Side-chain swaps in a minibinder against bacterial single-stranded DNA-binding protein

The surface covered by the binder was a stretch of beta strands and adjoining loops on a bacterial single-stranded DNA-binding protein. It mixed arginines and glutamates with tryptophans and small side chains. The binder was a helical protein of 93 residues.

Target sequence: MVALNKVLMAGNLADDPELRATSGGAMVCEFTVALNRSYRSKQSEERVEEVAFVDVVAWGRTAEVSAEYLKKGRAVLVEGRLTQSRWESPEGKKMSRLRVTAESVQFMSPARATGADPEGGPAEGELPFAGRKLRGPGEGQGEE

Starting binder sequence: GYSEKLKELIEKYYALKEVYNKYKAEAAKETDPELKALLEEMLASIEKQLAAMEKAIENGGAGMTDQELYDAAEMAAYLKEEFNLKYENKIQQ

Predicted structure:
């Protein structure tokens, strides 16, 4: 069985973050990251704009720091994992919610969200980590 | 409904309590001071969350909004998963 659940994304906050204390005093912060993609359609030659809105939840100290430094429009890099809650509605319908649970939140200067696509822009043949080997499980590519 | 959210809270409480008991047992027999310190820090965080959930369960969630009940259950799920991951990563080093 294969089990890998990691999310790495960078984008801009859609709205100000919401910080609140839980009944036990631990902090929770919720925010939504807008992931923009812009490209030129080969068929129509028109500029296509796509956006995905990804809900993020942060807990504890990460929640406090996120709420302190993030605001609408701010650029953010989020590393985390997908988490899902399931429940039944009062009518008995099965419901679910999928969010990214933040493990790391890095605050970035605002940047232009459109027209920059590291995955889709450059010509083939160049990788950011050309010649590097992956580290073992649990360490990803980032050394330092 | 509300009764379903309280039921979810109770289920998450016992799931987190099980993890607490596991790591309390591990900490009691752990000889590596760095790993023991990690376990004790994790236990302290779990104890705080369990105490808050016990209070909510004892009063049947009285005075708590649906959001507060949801948040408490999700915090328990977060702690269970986060600390299992931290422990597993540490013992592999």
């Amino acid at each position: 069985m294969v089990a890998l659940n990691k999310v790495l994304m960078a984008g801009n906050l859609a709205d100000d973050p919401e910080l609140r204390a839980t009944s036990g005093g631990a902090m929770v912060c919720e925010f939504t990251v807008a992931l923009n993609r812009s490209y030129r359609s080969k068929q129509s030659e028109e500029r296509v704009e796509e956006v995905a809105f990804v809900d993020v939840v942060a807990w504890g100290r990460t929640a406090e720091v996120s709420a302190e430094y993030l605001k609408k429009g701010r650029a953010v890099l989020v590393e985390g994992r997908l988490t899902q809650s399931r429940w039944e509605s009062p009518e008995g319908k099965k419901m679910s919610r999928l969010r990214v649970t933040a493990e790391s939140v890095q605050f970035m200067s605002p940047a232009r969200a459109t027209g920059a696509d590291p995955e889709g822009g450059p010509a083939e043949g160049e990788l950011p980590f050309a010649g590097r080997k992956l580290r073992g499980p649990g360490e990803g590519q980032g050394e330092e | 409904g509300y009764s379903e959210k309280l039921k979810e809270l109770i289920e998450k409480y016992y799931a987190l309590k099980e993890v607490y008991n596991k790591y309390k047992a591990e900490a009691a027999k752990e000889t590596d001071p760095e790993l023991k310190a990690l376990l004790e820090e994790m236990l302290a965080s779990i104890e705080k969350q369990l105490a808050a959930m016990e209070k909510a369960i004892e009063n049947g969630g009285a005075g708590m909004t649906d959001q507060e009940l949801y948040d408490a259950a999700e915090m328990a799920a977060y702690l269970k998963e986060e600390f299992n991951l931290k422990y597993e990563n540490k013992i592999q080093q």

All structures and binding effects described here were computed, and experiments would be needed to confirm them. At each step a script chose swaps and applied them to the parent sequence, meaning the best design up to that point. Swapped residues always belonged to the binder.

At the start, the binder's third helix lay across the site. Gln67 and Asp71 met target Arg20, Tyr70 and Glu74 hydrogen-bonded to target Ser85, and Glu74, Met75 and Tyr78 gathered around target Trp59. Farther along, Glu81, Glu82 and Leu85 met target Arg81.

Step 1 combined Glu74Leu, Glu81Tyr, Glu82Gln and Leu85Lys. Glu74 had touched target Trp59 and Ser85, while Glu81 and Glu82 formed salt bridges with target Arg81 and Leu85 leaned against it. With these swaps applied, binding was expected to weaken, and the parent sequence was kept. The variant could not be placed reliably on the target. Removing acids and adding a lysine near an arginine probably spoiled the charge match, although no swap was isolated.

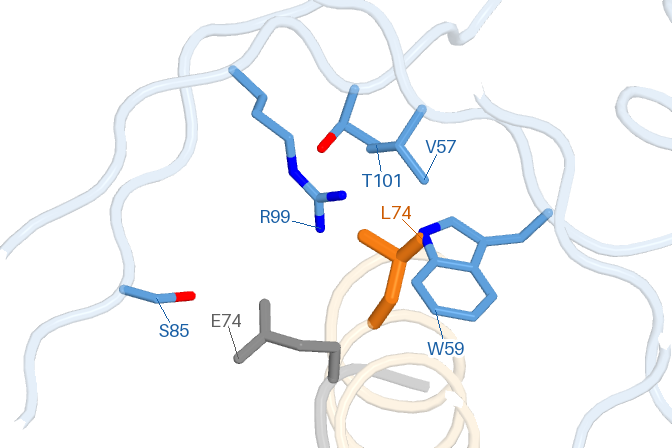
Glu74Leu, with the variant overlaid on the earlier pose, showing the old side chain in gray, the new one in orange, and target residues including Trp59, Ser85 and Arg99 in blue. The close-ups each come from a single predicted structure, whose polar contacts are dashed; the text counts only contacts that most of the models share.

Step 2 made Val19Ser, Ser45Ala, Tyr70Met and Ala72Leu. Val19 in the first helix and Ser45 in the second had no lasting target contact, Tyr70 hydrogen-bonded to target Ser85, and Ala72 grazed target Ser23. Carrying these swaps, the design was predicted to be a stronger binder, and it became the parent sequence. The binder shifted on the target, Met70 had no stable partner, and Leu72 brushed target Thr22, Ser23 and Gly24. The new seating may have helped, but the contacts did not clearly explain the gain.

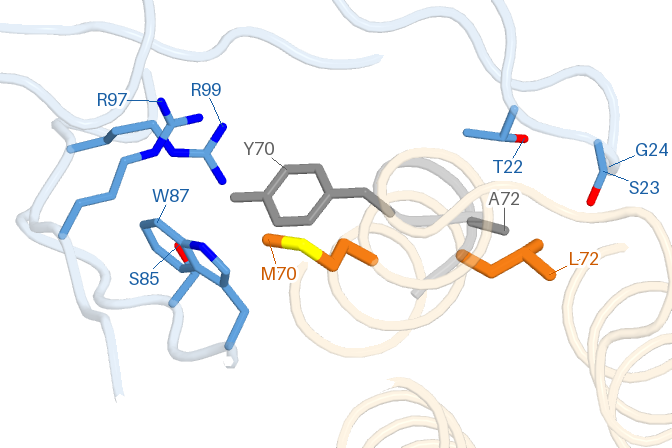
Tyr70Met and Ala72Leu, with target Thr22, Ser23, Gly24, Ser85 and Trp87.

Step 3 paired Glu8Gln in the first helix with Gln49Asn in the second. Glu8 had only skimmed target Arg86, and Gln49 had no regular partner. The computed bottom line was improved binding, and both swaps were carried forward. The pose moved again, and Gln8 hydrogen-bonded to the backbone of target Arg86. An amide can donate a hydrogen bond where a carboxylate cannot, a plausible reason for the gain, though Asn49 may also have contributed.

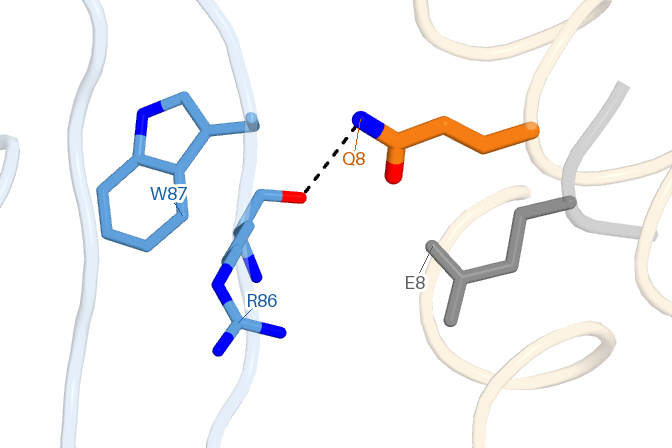
Glu8Gln, with target Arg86 and Trp87.

Step 4 introduced Ala52Ser, Asp66Asn, Leu72Phe and Glu74Arg. Ala52, in the second helix, and Leu72 had lightly touched the target loop at Ser23 and Gly24, and Asp66 had no steady partner. Glu74 by now formed a salt bridge with target Arg99 besides touching Trp59 and Ser85. Introduced together, the swaps severely impaired predicted binding and were dropped. No dependable pose emerged. Repulsion between Arg74 and target Arg99 was a likely cause, possibly compounded by the bulk of Phe72.

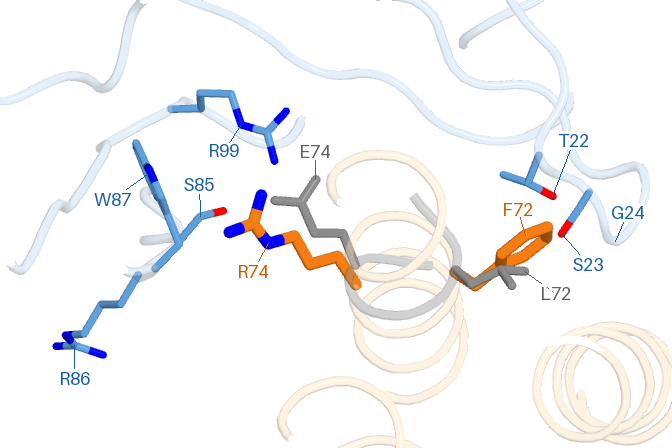
Glu74Arg and Leu72Phe overlaid on the earlier pose, with target Thr22, Ser23, Gly24, Ser85 and Arg99.

Step 5 tried Met64Ala, Glu74Gln, Glu81Asp and Leu85Tyr. Met64, in a binder loop, had grazed target Ser23. Glu74 and Glu81 paired with target Arg99 and Arg81 respectively, and Leu85 brushed target Arg81 and Glu103. With this set applied, binding was expected to weaken greatly, so the parent sequence stayed. Gln74 still lay against target Trp59, but lost Ser85 and held Arg99 by a hydrogen bond only. Asp81 scarcely reached target Arg81, and Ala64 and Tyr85 made no lasting contact. The lost salt bridges probably mattered.

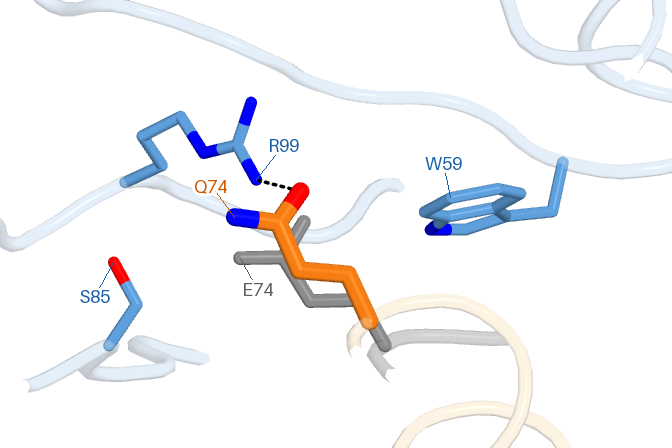
Glu74Gln, with target Trp59, Ser85 and Arg99.

Step 6 made Leu72Met and Glu82Met. Leu72 had skimmed target Thr22, Ser23 and Gly24, and Glu82 now only brushed target Arg81. Carrying both methionines, the design was predicted to be a much weaker binder than the parent sequence and was set aside. Its position on the target was uncertain. Such light contacts did not explain so large a loss, although removing negative charge near an arginine may have played a part.

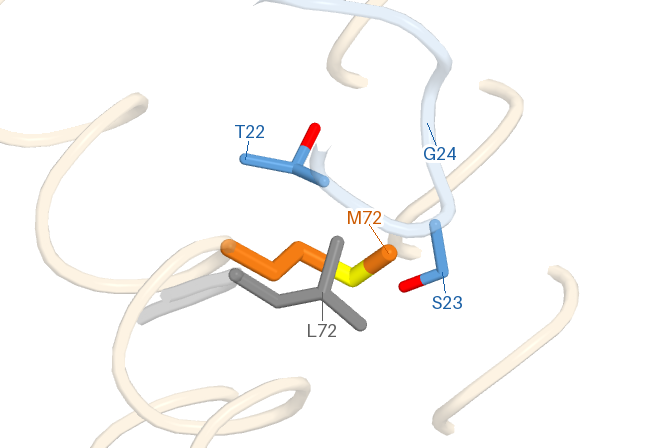
Leu72Met, with target Thr22, Ser23 and Gly24.

Step 7 combined Lys5Leu, Asp66Ile, Ala77Gln and Ile91Val. Lys5 in the first helix had grazed target Trp87 and Glu88, while the others, all in the third helix, had no persistent contact. The predicted bottom line was improved binding, and this became the parent sequence. Of the new residues, only Ile66 engaged the target, settling against Trp87 and Pro90. A branched hydrocarbon suits those rings better than a charged aspartate, making it the likeliest contributor, though it was not tested alone.

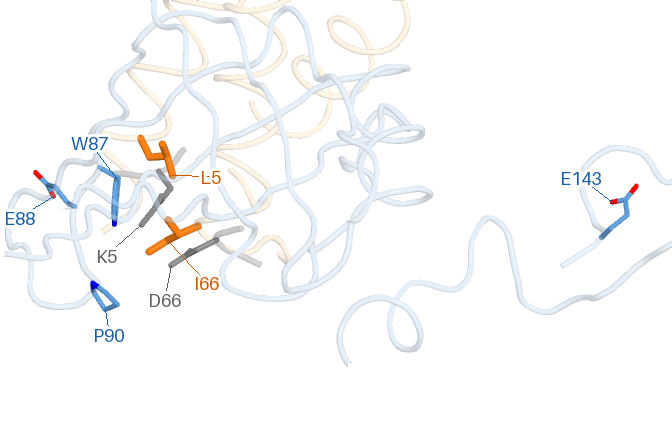
Asp66Ile and Lys5Leu, with target Trp87, Glu88 and Pro90.

Step 8 was the single swap Asp71Glu. Asp71 had formed a salt bridge with target Arg20 and rested against Thr22. In this binder, the swap sharply impaired modelled binding and was rejected. Glu71 kept the salt bridge but left target Thr22 and came close to target Glu30, while binder Gln67 lost its packing against Arg20. The extra methylene apparently pushed the negative charge toward another acid, so side-chain length seemed to matter even with charge preserved.

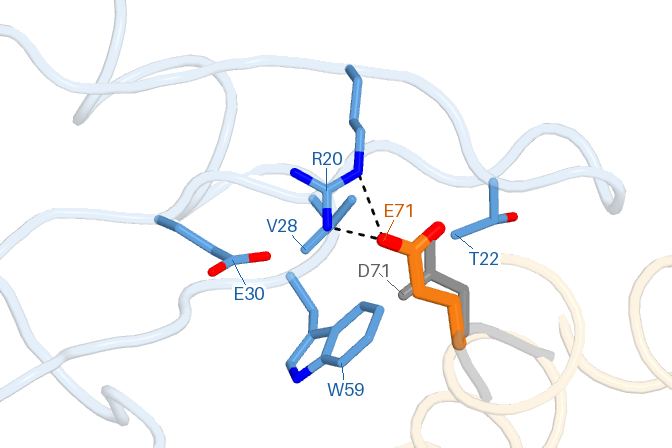
Asp71Glu, with target Arg20, Thr22 and Glu30.

Step 9 paired Gln67His with Met70Lys. Gln67 had lain along target Arg20 and hydrogen-bonded to it, and Met70 had by now settled against target Trp87. With the pair applied, binding was expected to weaken greatly, and neither swap was kept. His67 preserved the Arg20 contacts, but Lys70 hardly reached Trp87, and binder Ile66 also came off that ring. A charge in this hydrophobic cluster was the more likely problem, though the histidine could not be cleared.

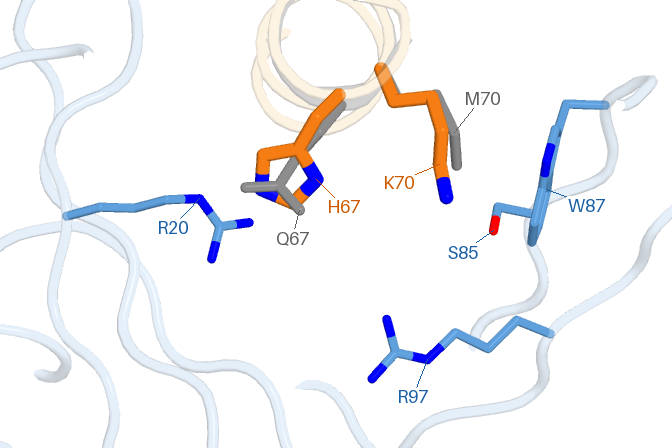
Gln67His and Met70Lys, with target Arg20, Ser85, Trp87 and Arg97.

Step 10 made Ala52Val and Met75Gln. Ala52 had skimmed target Ser23 and Gly24, and Met75 sat against target Ala26 and Trp59. Carrying these swaps, the design was computed to be a far weaker binder, and the parent sequence stood. Yet contacts grew: Val52 and Leu72 pressed on target Ser23, and Gln75 kept the old partners while adding target Gly24 and a hydrogen bond to Thr22. The contacts alone did not explain the loss. Partly burying a polar amide, or crowding the loop, may have been costly.

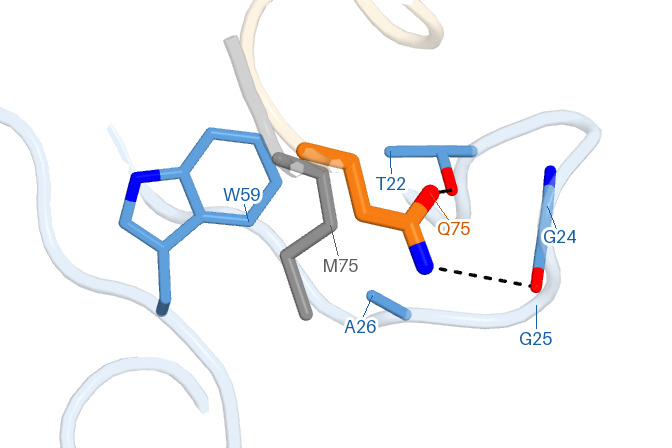
Met75Gln, with target Thr22, Gly24, Ala26 and Trp59.

Step 11 brought together Gln8Glu, Met70Phe, Glu74Ser and Met75Gln. On the target, Gln8 had held the Arg86 backbone, Met70 touched Trp87, Glu74 linked Trp59, Ser85 and Arg99, and Met75 touched Ala26 and Trp59. The predicted bottom line was much poorer binding, and the set was discarded. No trustworthy pose was obtained. Serine is short and neutral, so it probably could not replace Glu74, but any of the swaps might have shared the blame.

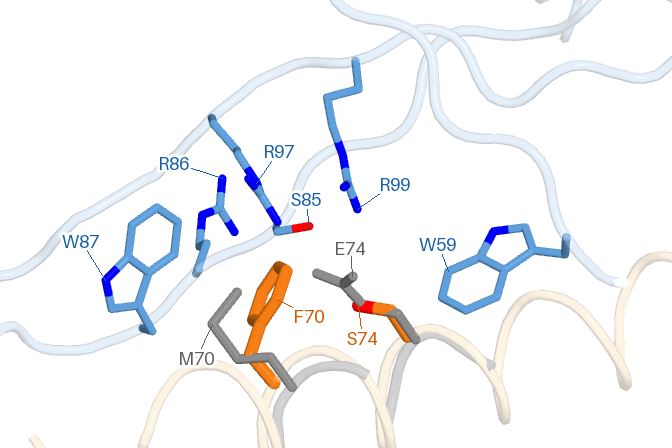
Met70Phe and Glu74Ser overlaid on the earlier pose, with target Trp59, Ser85, Trp87 and Arg99.

Step 12 tested Glu4Lys alone. Glu4, early in the first helix, had rested against target Glu88, with their negative charges close together. Introduced into this binder, the swap had essentially no effect on predicted binding and was not adopted. Lys4 stayed against Glu88 and formed a salt bridge with it. Water may have screened the charges here, leaving little difference between repulsion and attraction.

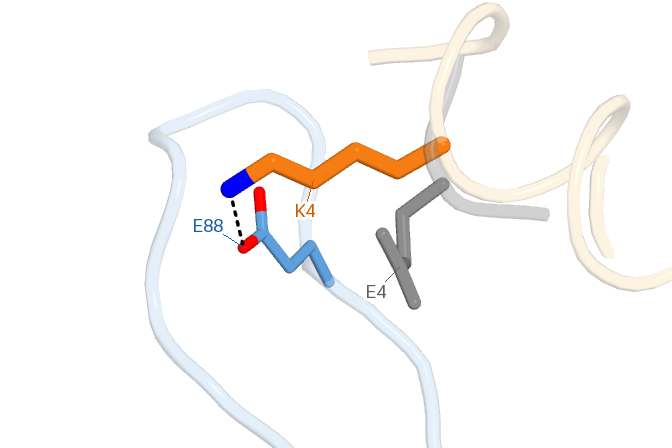
Glu4Lys, with target Glu88.

Step 13 applied Ile66Leu, Asp71Asn, Glu74Ala and Met75Phe. Ile66 had touched target Trp87 and Pro90, Asp71 and Glu74 paired with target Arg20 and Arg99, and Met75 met target Ala26 and Trp59. With these swaps, binding was expected to weaken, and the parent sequence remained. Leu66 lost Pro90, Ala74 kept only Trp59, and Phe75 retained the methionine's partners. Asn71 hydrogen-bonded to target Glu30 and Arg99, and Gln67 also bonded to Glu30. This neutral network perhaps made up only partly for the missing salt bridges.

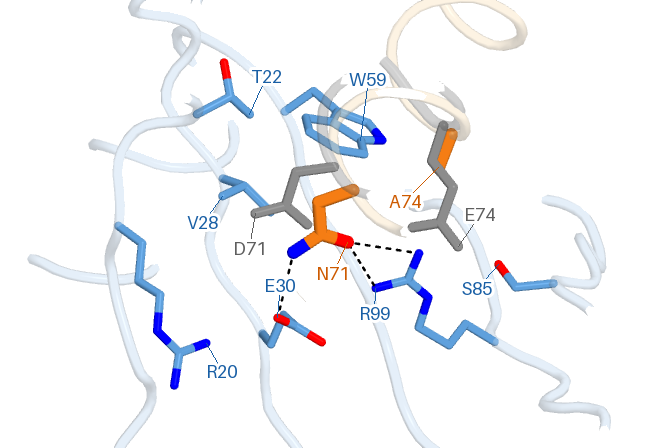
Asp71Asn and Glu74Ala, with target Arg20, Glu30, Trp59, Ser85 and Arg99.

Step 14 made Gln8Glu and Met70Phe. Gln8 had hydrogen-bonded to the backbone of target Arg86, and Met70 lay against target Trp87. Carrying the pair, the design was predicted to be a weaker binder than the parent sequence and was not retained. Glu8 lost the backbone bond. Phe70 reached target Ser85 and Trp87, but binder Ile66 lost Trp87 and Pro90, so the rigid ring may have displaced its neighbor. The milder loss than in step 11 suggested that Glu74Ser, Met75Gln or both had done further harm there.

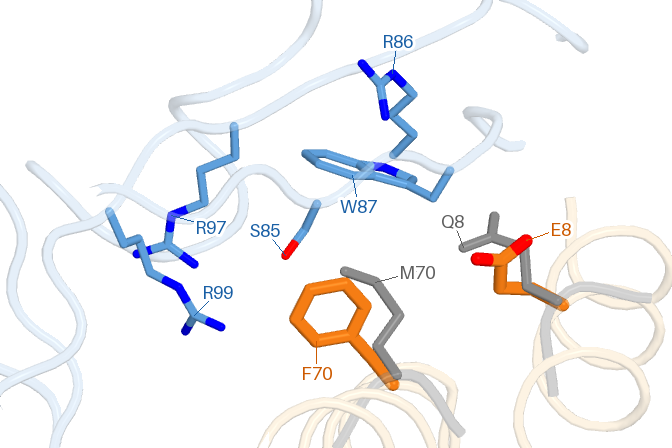
Met70Phe and Gln8Glu, with target Ser85, Arg86 and Trp87.

Step 15 combined Glu4Thr, Asn49Ser, Ile66Leu and Leu72Ile. Glu4 had touched target Glu88, Ile66 sat against target Trp87 and Pro90, and Asn49 and Leu72 lightly met the target around Thr22. The computed bottom line was poorer binding, leaving the parent sequence in place. Thr4 hydrogen-bonded to Glu88, Leu66 kept Trp87 but not Pro90, and Ser49 and Ile72 grazed target Gly24 and Ser23 respectively. Altered branching at binder positions 66 and 72 may have loosened the fit, but no single cause stood out.

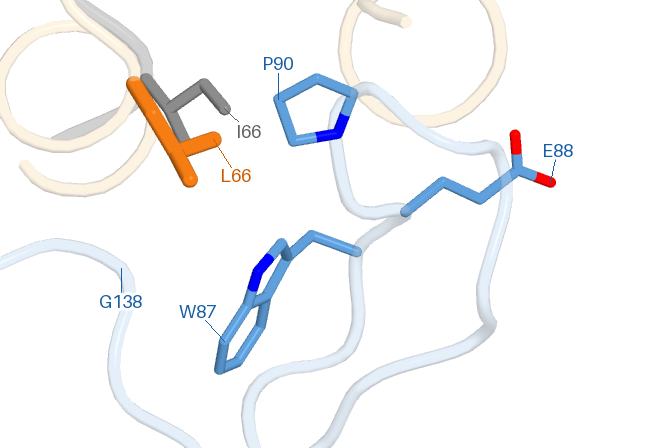
Ile66Leu, with target Trp87, Glu88 and Pro90.

Step 16 tried Lys48Asp, Ala52Leu, Met75Gln and Glu81Asp. Lys48 and Ala52 in the second helix had brushed the target loop at Gly24, Met75 touched target Ala26 and Trp59, and Glu81 paired with target Arg81. Introduced together, the swaps greatly impaired predicted binding and were dropped. Asp48 left the loop, Leu52 still skimmed it, and Asp81 kept the salt bridge. Gln75 again hydrogen-bonded to target Thr22, and binder Tyr78 lost target Thr101. A polar amide beside Trp59 was again a suspect, though an unproven one.

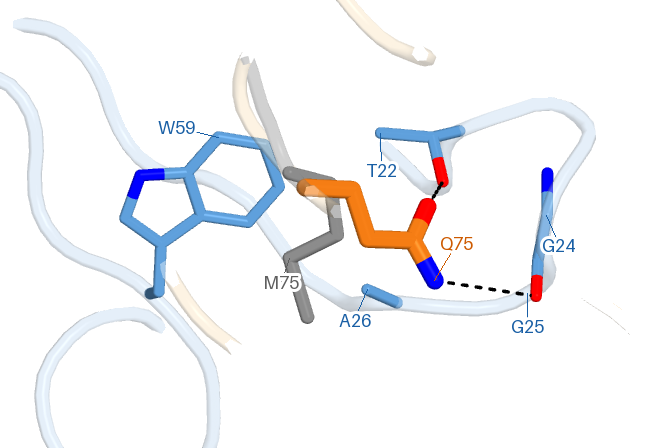
Met75Gln, with target Thr22, Ala26 and Trp59.

Step 17 was Met75Ala alone, at the residue that had rested against target Ala26 and Trp59. With this swap applied, binding was expected to strengthen, and the variant became the parent sequence. Ala75 touched only Trp59, binder Tyr78 exchanged target Thr101 for Gly60, and Ile66 let go of target Pro90. A small, nonpolar, helix-favoring residue probably let the helix seat more comfortably around the tryptophan. The Pro90 and Thr101 contacts appeared dispensable, which made them weak explanations for earlier losses.

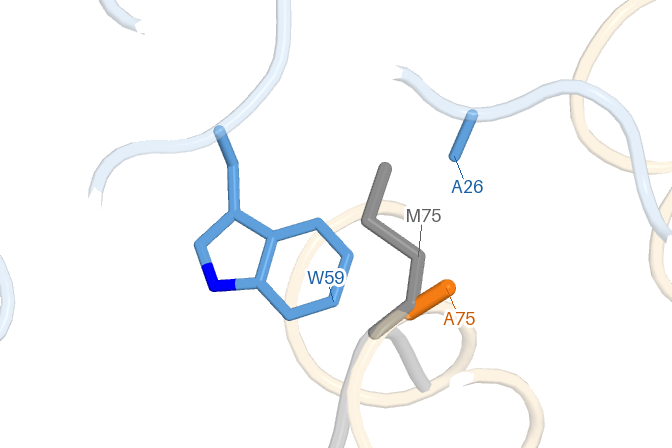
Met75Ala, with target Ala26 and Trp59.

Step 18 made Glu18Ala in the first helix, where the glutamate had no regular contact with the target. Carrying it, the design was predicted to bind about as well as the parent sequence, which was kept. Ala18 found no partner either, so the position probably lay too far from the interface to matter.

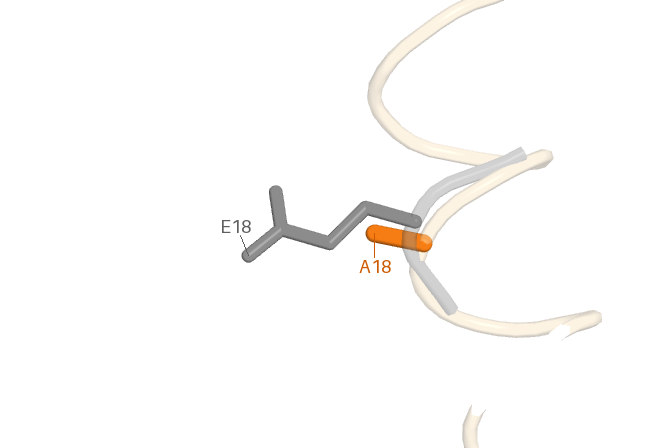
Glu18Ala, with the old binder overlaid on the new pose and no target residue near enough to be drawn.

The best design overall came from step 17. It carried Lys5Leu, Glu8Gln, Val19Ser, Ser45Ala, Gln49Asn, Asp66Ile, Tyr70Met, Ala72Leu, Met75Ala, Ala77Gln and Ile91Val. It was predicted to bind far better than the starting design, with a confidently modelled interface.

Final binder sequence: GYSELLKQLIEKYYALKESYNKYKAEAAKETDPELKALLEEMLAAIEKNLAAMEKAIENGGAGMTIQELMDLAEAAQYLKEEFNLKYENKVQQ

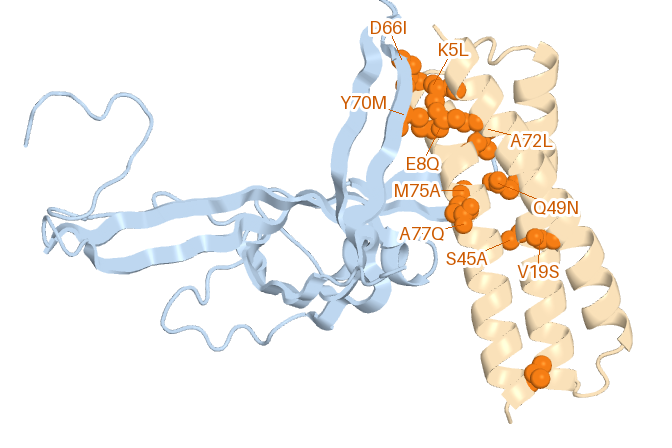
The whole final complex, with the target in pale blue, the binder in pale orange, and side chains that differ from the start as orange spheres.

Against this target, the predictions favored a helix that presented acids to the target's arginines: Asp71 to Arg20, Glu74 to Arg99 and Glu81 to Arg81. Position 71 called for the short aspartate, apparently to stay clear of target Glu30. Glu74 also engaged target Ser85 and Trp59, and every set that replaced it or Glu81 fared worse, although neither was changed alone. Around target Trp59, the favored arrangement was a small nonpolar Ala75 beside the aromatic Tyr78, which was never varied. At target Trp87 it was the hydrophobic pair Ile66 and Met70. Gln8 on the backbone of target Arg86 and Gln67 along target Arg20 supplied neutral polar contacts.

The predictions argued most directly against glutamate at binder position 71. On the weaker evidence of combined swaps, they also disfavored neutral or positive residues at 74, glutamine at 75, lysine or phenylalanine at 70, glutamate at 8, and anything larger than alanine at 52. Added contacts were no guarantee of better predicted binding: a new salt bridge to target Glu88 made no clear difference, whereas trimming a side chain beside target Trp59 helped.